# Substitutions in a minibinder against a Flavobacteriaceae YceI-like protein

The target is a lipid/polyisoprenoid-binding YceI-like domain-containing protein from Flavobacteriaceae.

Target sequence: MKKVALILLAVATLAACKPSKKENKTETPSYQLNAETVVVNWTGYKFTNKVGVKGQMQTVNINNNQQGATIDEALNGVEFSIPVSSVFSDNEIRDTKLKTLFFGVMDNTEMLSGTVTKTNNNSGIISLTMNNETHDLPYTLQVQDRTAYLKATINLNTWHAEKALASLHKACELLHTGEDQISKTWDTVDLDVVLNF

Starting sequence of the 76-residue minibinder: MTEKEEYITLIRDSIALGLGKIRNGKPPFSEESKLEIMVLFKAAVEVISEELVKELKPLFIKALQISEEELEKVLN

Every structure and every effect on binding described here is predicted by computation, not measured.

(1) The starting design is the first template, the best design so far against which a candidate is compared. It is altered by alanine in place of Leu17 (helix 1) and tyrosine in place of Glu36 (helix 2). Leu17 grazes target Glu92 and Thr96, while Glu36 rests against target Ile93 and Leu175 and forms a salt bridge with Lys97. The binder's predicted grip is thereby greatly loosened. No reliable binding pose emerges; losing the salt bridge may contribute, but the effects of the two substitutions cannot be separated.

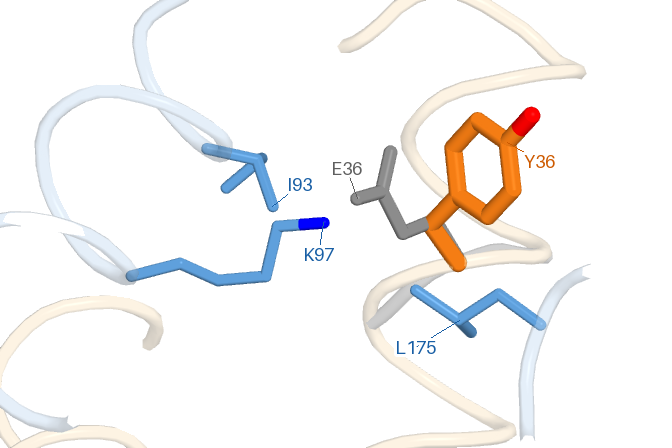
Tyrosine (orange) in place of Glu36 (gray), overlaid on the template's pose, with target Ile93, Lys97 and Leu175 in blue. Here and below, any dashes link polar atoms that lie close in one sampled model; only those that persist from model to model count as bonds in the text.

(2) This candidate has lysine in place of Leu17, which only brushes target Glu92 and Thr96. The substitution is predicted to leave the binder holding the target much less tightly. The candidate cannot be placed on the target with confidence. Leucine's light contacts do not explain so large an effect, although a new positive charge near target Lys97 and Lys99 could be unfavorable.

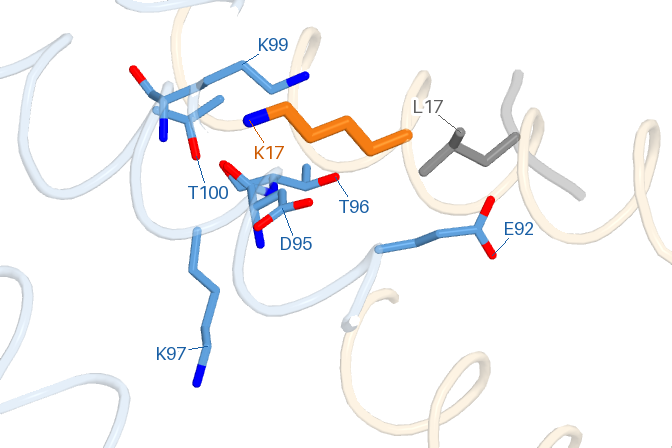
Lysine in place of Leu17, overlaid on the template's pose, with target Glu92, Asp95, Thr96, Lys97 and Lys99.

(3) Serine stands in place of Leu10, a helix 1 residue that lies against target Thr96, Lys97 and Leu101. The direction of predicted binding is downward. The binding pose becomes uncertain, probably because serine is too short and polar to cover the nonpolar parts of these target side chains.

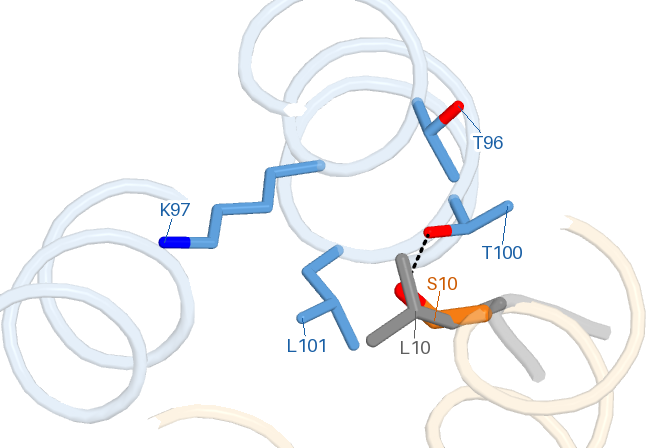
Serine in place of Leu10, with target Thr96, Lys97, Thr100 and Leu101.

(4) Glutamate is put in place of Phe29, a loop residue whose ring rests on target Ile93. Of the two, template and candidate, the better predicted binder is the template, by a wide margin. The candidate has no well-defined pose. A charged carboxylate is presumably a poor replacement for an aromatic ring over this hydrophobic spot.

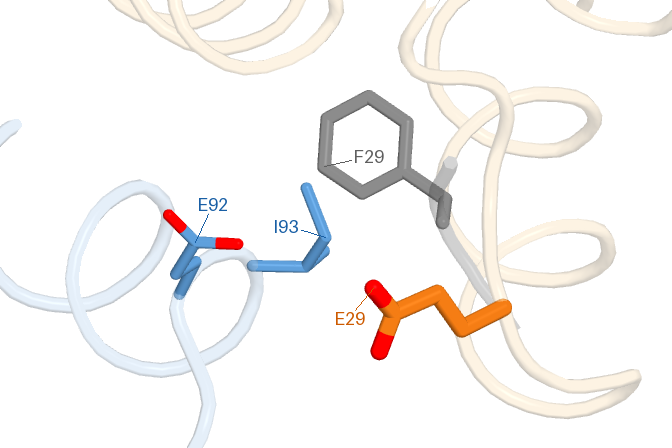
Glutamate in place of Phe29, overlaid on the template's pose, with target Glu92 and Ile93.

(5) The binder is altered by threonine in place of Glu36, which contacts target Ile93 and Leu175 and pairs with Lys97. Its computed grip on the target is thereby loosened. No dependable model of the complex results. Threonine has neither the charge nor the reach for the salt bridge, and its branching close to the backbone may also suit helix 2 less well.

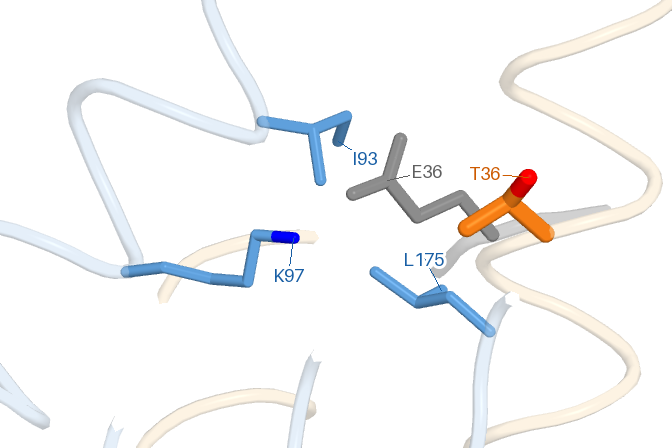
Threonine in place of Glu36, with target Ile93, Lys97 and Leu175.

(6) This candidate carries glycine in place of Ile37, a helix 2 residue that presses against target Ile93. The substitution is expected to leave the binder holding the target much more tightly, and the candidate becomes the template. Gly37 scarcely reaches Ile93, but contacts appear elsewhere: binder Phe29 meets target Glu92, binder Ser33 hydrogen-bonds to target Asn91, and binder Leu35 meets target Leu175. Binder Glu6 draws back from target Val105. Since glycine usually destabilizes a helix, the gain suggests that the bulk of isoleucine keeps helix 2 from settling against the target.

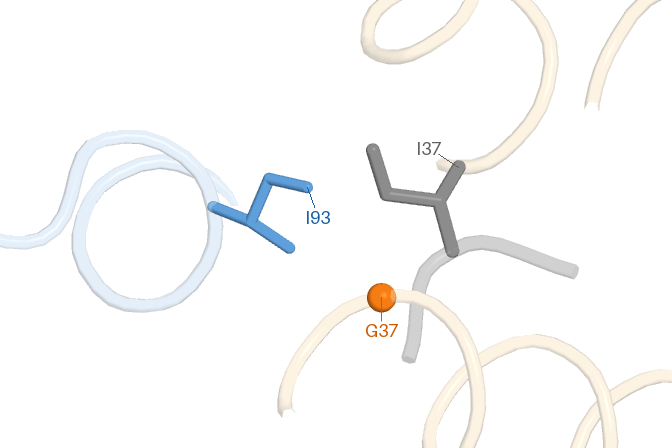
Glycine in place of Ile37, with target Ile93.

(7) On the Gly37 template, leucine stands in place of Ser33, the helix 2 residue hydrogen-bonded to target Asn91. Predicted binding moves sharply downward. The candidate finds no convincing position on the target. Leucine's side chain cannot form a hydrogen bond, and its nonpolar bulk is probably ill suited to this polar target loop.

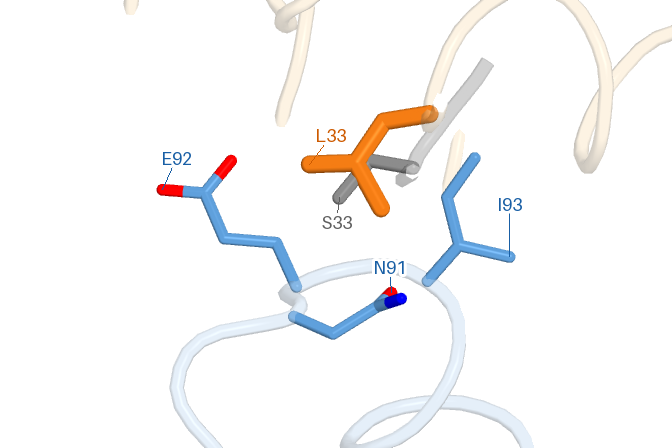
Leucine in place of Ser33, with target Asn91, Glu92 and Ile93.

(8) Isoleucine is put in place of Glu6, which sits in helix 1 at the fringe of target Thr100, Leu101 and Val105. Between template and candidate, the prediction favors the template. Ile6 does settle against target Leu101, but binder Glu36 loses its packing against target Lys97. The local hydrophobic gain may thus come at the expense of the fit along helix 2.

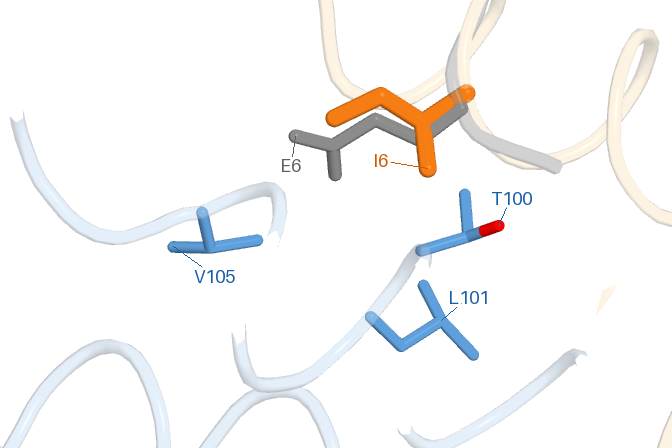
Isoleucine in place of Glu6, with target Thr100, Leu101 and Val105.

(9) The binder is altered by arginine in place of Glu6 and glutamate in place of Ser33. Glu6 skims target Thr100, Leu101 and Val105, and Ser33 hydrogen-bonds to target Asn91. The predicted grip is thereby tightened, and both substitutions join Gly37 in the template. Arg6 lies along target Thr100, Leu101 and Val105 and hydrogen-bonds to the backbone of Gly104. Glu33 rests against target Asn91 and hydrogen-bonds to the backbone of Glu92, despite that residue's like charge, while binder Phe29 loses its packing against Glu92. Each new side chain plausibly helps by combining packing with a bond to the target backbone, but neither can be credited alone.

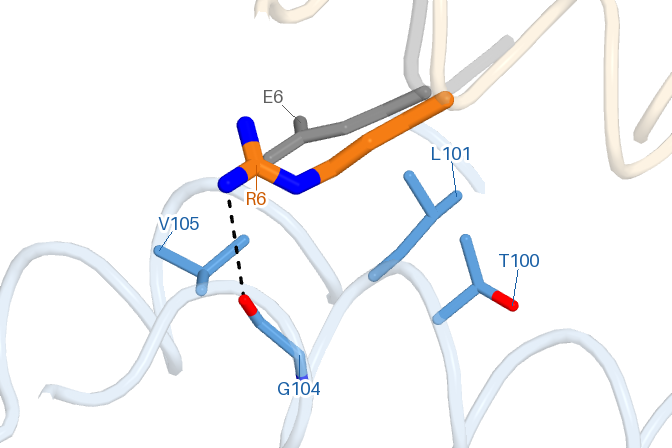
Arginine in place of Glu6, with target Thr100, Leu101, Gly104 and Val105.

(10) This candidate has phenylalanine in place of Tyr7 and lysine in place of Glu36. Tyr7, in helix 1, contacts target Leu101; Glu36 now lies among target Asn91, Ile93, Arg94 and Lys97, with salt bridges to Arg94 and Lys97. The pair is predicted to leave the binder attached far less tightly. No trustworthy pose is obtained. Repulsion between Lys36 and the basic target residues is the likelier cause, though loss of the tyrosine hydroxyl is not tested separately.

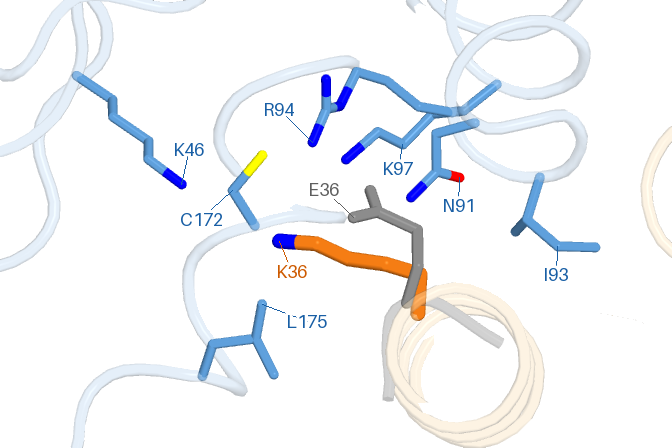
Lysine in place of Glu36, with target Asn91, Ile93, Arg94, Lys97 and Leu175.

(11) Serine stands in place of Ala43, a helix 2 residue in marginal contact with target Lys170 and Ala171. Predicted binding shows no clear movement, and the template is kept. Ser43 makes the same faint contacts, which suggests that this edge of the interface accepts either small side chain.

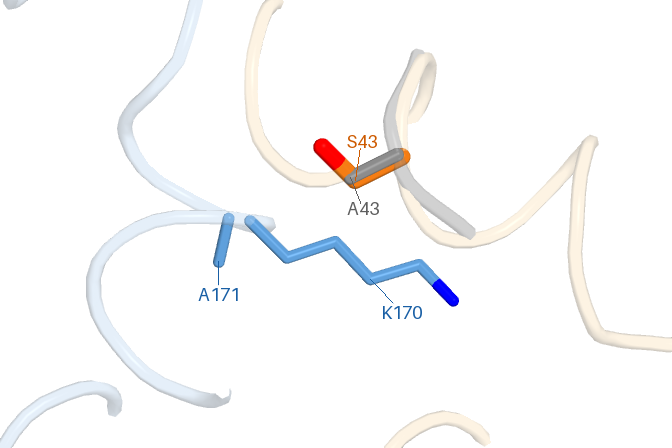
Serine in place of Ala43, with target Lys170 and Ala171.

(12) Proline is put in place of Glu36, the salt-bridge partner of target Arg94 and Lys97 and a neighbor of Asn91 and Ile93. Of the two designs, the template is by far the better predicted binder. Pro36 contacts target Leu175, and a backbone hydrogen bond links it to target Lys97, but the salt bridges are gone. Proline may also distort the helix, although loss of the negative charge is the explanation common to every replacement tried here.

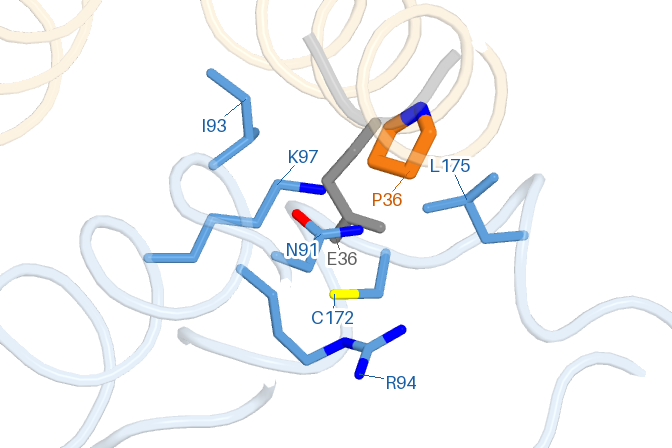
Proline in place of Glu36, with target Asn91, Ile93, Arg94, Lys97 and Leu175.

(13) The binder is altered by tryptophan in place of Glu3 (helix 1) and leucine in place of Glu32 (helix 2). These glutamates form salt bridges with target Lys170 and Arg94, respectively. The modelled grip is thereby loosened. Trp3 lies against target Val105 and Ser167, whereas Leu32 hardly reaches target Asn91. Binder Arg6 also loses its packing against target Thr100, and binder Glu36 its salt bridge to target Arg94. The added nonpolar contact apparently fails to repay the lost charge pairs, with each substitution's share unresolved.

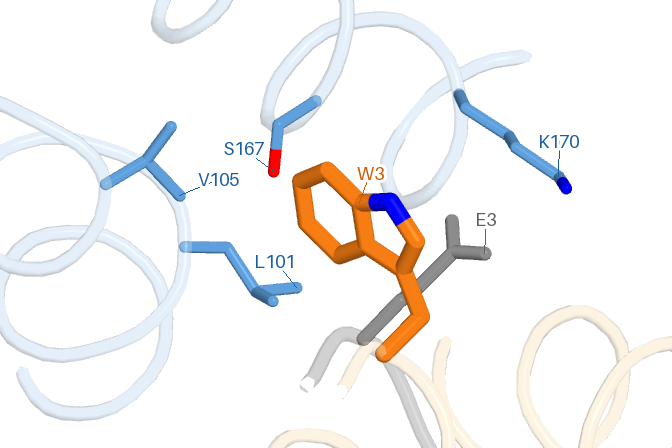
Tryptophan in place of Glu3, with target Leu101, Val105, Ser167 and Lys170.

(14) This candidate carries asparagine in place of Glu33 and methionine in place of Lys42, both in helix 2. Glu33 contacts target Asn91 and bonds to the Glu92 backbone, while Lys42 grazes target Leu174. Together the substitutions are expected to leave the binder less tightly bound. Asn33 stays against target Asn91 and hydrogen-bonds to the backbone of Glu92 and Ile93. Met42 rests on target Leu174, and binder Phe29 regains target Glu92. These seemingly favorable contacts do not explain the decline.

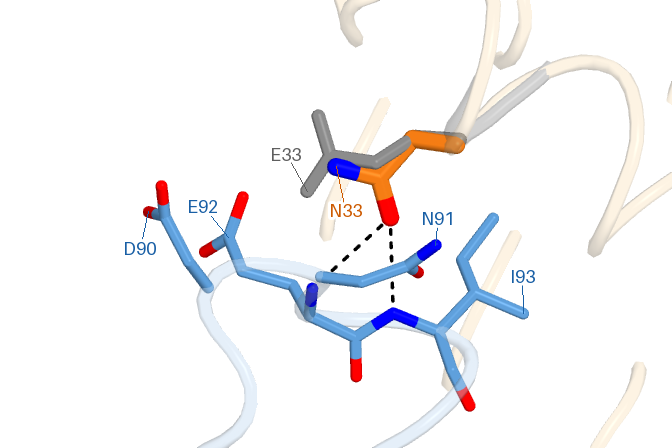
Asparagine in place of Glu33, with target Asp90, Asn91, Glu92 and Ile93.

(15) Tyrosine stands in place of Leu17 and histidine in place of Glu33. Leu17 lightly touches target Glu92 and Thr96, and Glu33 engages target Asn91 and the Glu92 backbone. The direction of computed binding is steeply downward. Tyr17 leans on target Glu92, while His33 remains against target Asn91 but bonds to the backbone of Asp90 instead. Either the displaced hydrogen bond or the bulk of the new rings could be responsible.

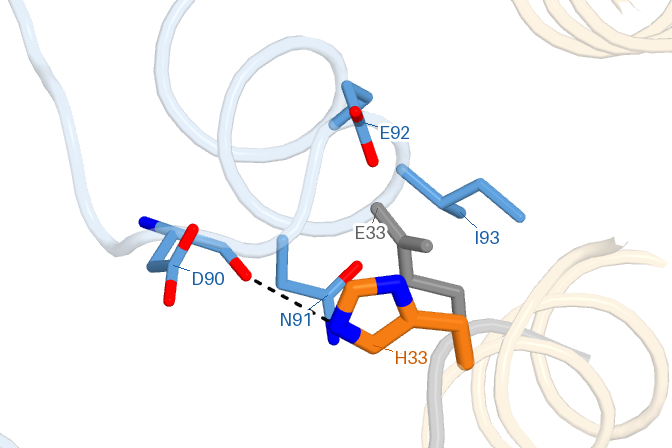
Histidine in place of Glu33, with target Asp90, Asn91, Glu92 and Ile93.

(16) Leucine is put in place of Glu33 and phenylalanine in place of Val39. Glu33 meets target Asn91 and the Glu92 backbone; Val39, further along helix 2, sits against target Leu174 and Leu175. Between template and candidate, the prediction strongly favors the template. Leu33 contacts target Asn91 and Ile93 without a hydrogen bond, and Phe39 keeps valine's partners. Binder Phe29 gains contact with target Glu92 and binder Glu36 a hydrogen bond to target Asn91, but binder Leu35 and Glu36 lose their packing against target Leu175 and Arg94, respectively. As in candidate 7, leucine seems unsuited to position 33, though the larger Phe39 may also disturb the fit.

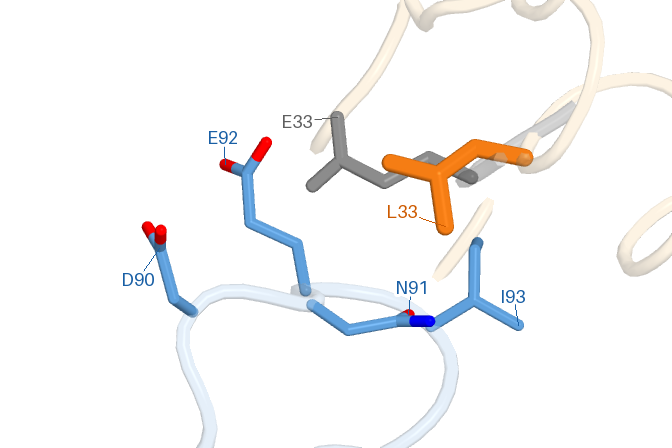
Leucine in place of Glu33, with target Asp90, Asn91, Glu92 and Ile93.

(17) The binder is altered by lysine in place of Arg6 and leucine in place of Glu33. Arg6 spans target Thr100, Leu101 and Val105 and bonds to the Gly104 backbone; Glu33 touches target Asn91 and bonds to the Glu92 backbone. The predicted grip is thereby much loosened. Lys6 retains arginine's packing and Leu33 lies against target Asn91 and Glu92, but neither keeps the hydrogen bond. Binder Phe29 also loses its packing against target Ile93, and binder Glu36 its salt bridge to target Arg94. The missing polar contacts probably matter, but leucine at position 33 is already unfavorable alone, so the cost of lysine is uncertain.

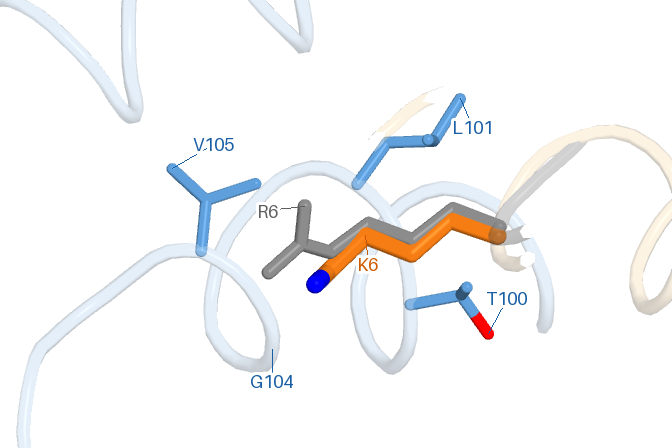
Lysine in place of Arg6, with target Thr100, Leu101, Gly104 and Val105.

(18) This candidate has asparagine in place of both Glu33, which engages target Asn91 and the Glu92 backbone, and Lys42, which brushes target Leu174. The substitutions are predicted to leave the binder holding the target less tightly. Asn33 again contacts target Asn91 and bonds to the backbone of Glu92 and Ile93, binder Phe29 regains target Glu92, and Asn42 only skims target Leu174. The similar result in candidate 14 points to a shared feature, either Asn33 or the removal of Lys42, but the contacts do not reveal which.

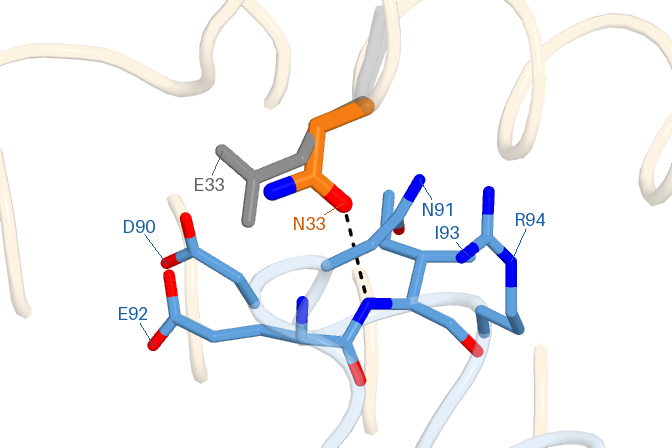
Asparagine in place of Glu33, with target Asp90, Asn91, Glu92, Ile93 and Arg94.

The best design overall is candidate 9, with arginine in place of Glu6, glutamate in place of Ser33 and glycine in place of Ile37. It is predicted to bind far better than the starting design, and its interface is modelled with confidence.

Final sequence: MTEKERYITLIRDSIALGLGKIRNGKPPFSEEEKLEGMVLFKAAVEVISEELVKELKPLFIKALQISEEELEKVLN

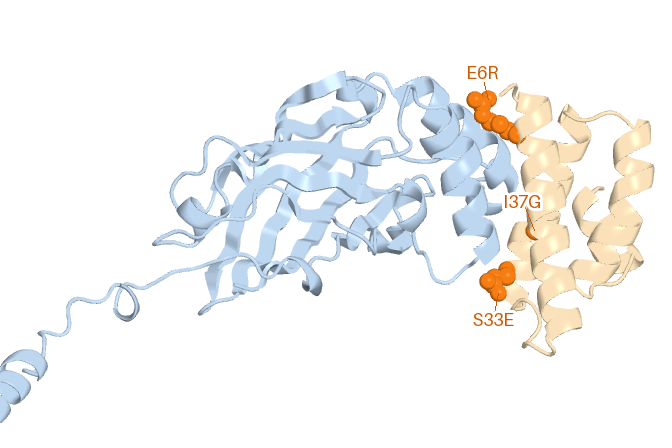
The final complex, with the target in pale blue, the binder in pale orange and the side chains that differ from the start as orange spheres.

The predictions favor a binder that covers the target's nonpolar side chains and complements the charges around them. Hydrophobic contact comes from binder Tyr7 and Leu10 at target Leu101, binder Phe29 and Leu64 at target Ile93, binder Leu35 and Val39 at the target's Leu174–Leu175 patch, and binder Leu40 along target Lys97. Glutamate is preferred at binder position 36, facing target Arg94 and Lys97, while binder Glu3, Lys21 and Glu32 pair with target Lys170, Glu92 and Arg94, respectively. Position 37 favors glycine over isoleucine, the only gain traced to a single substitution. Arginine at position 6 and glutamate at position 33 are favored together, each long enough to pack and able to hydrogen-bond to the target backbone. Position 43 accepts alanine or serine.

The predictions disfavor replacing Glu36, as well as isoleucine at position 6, serine at 10, lysine at 17, glutamate at 29 and leucine at 33. More broadly, they argue against trading salt bridges or hydrogen bonds for extra hydrophobic bulk at this site.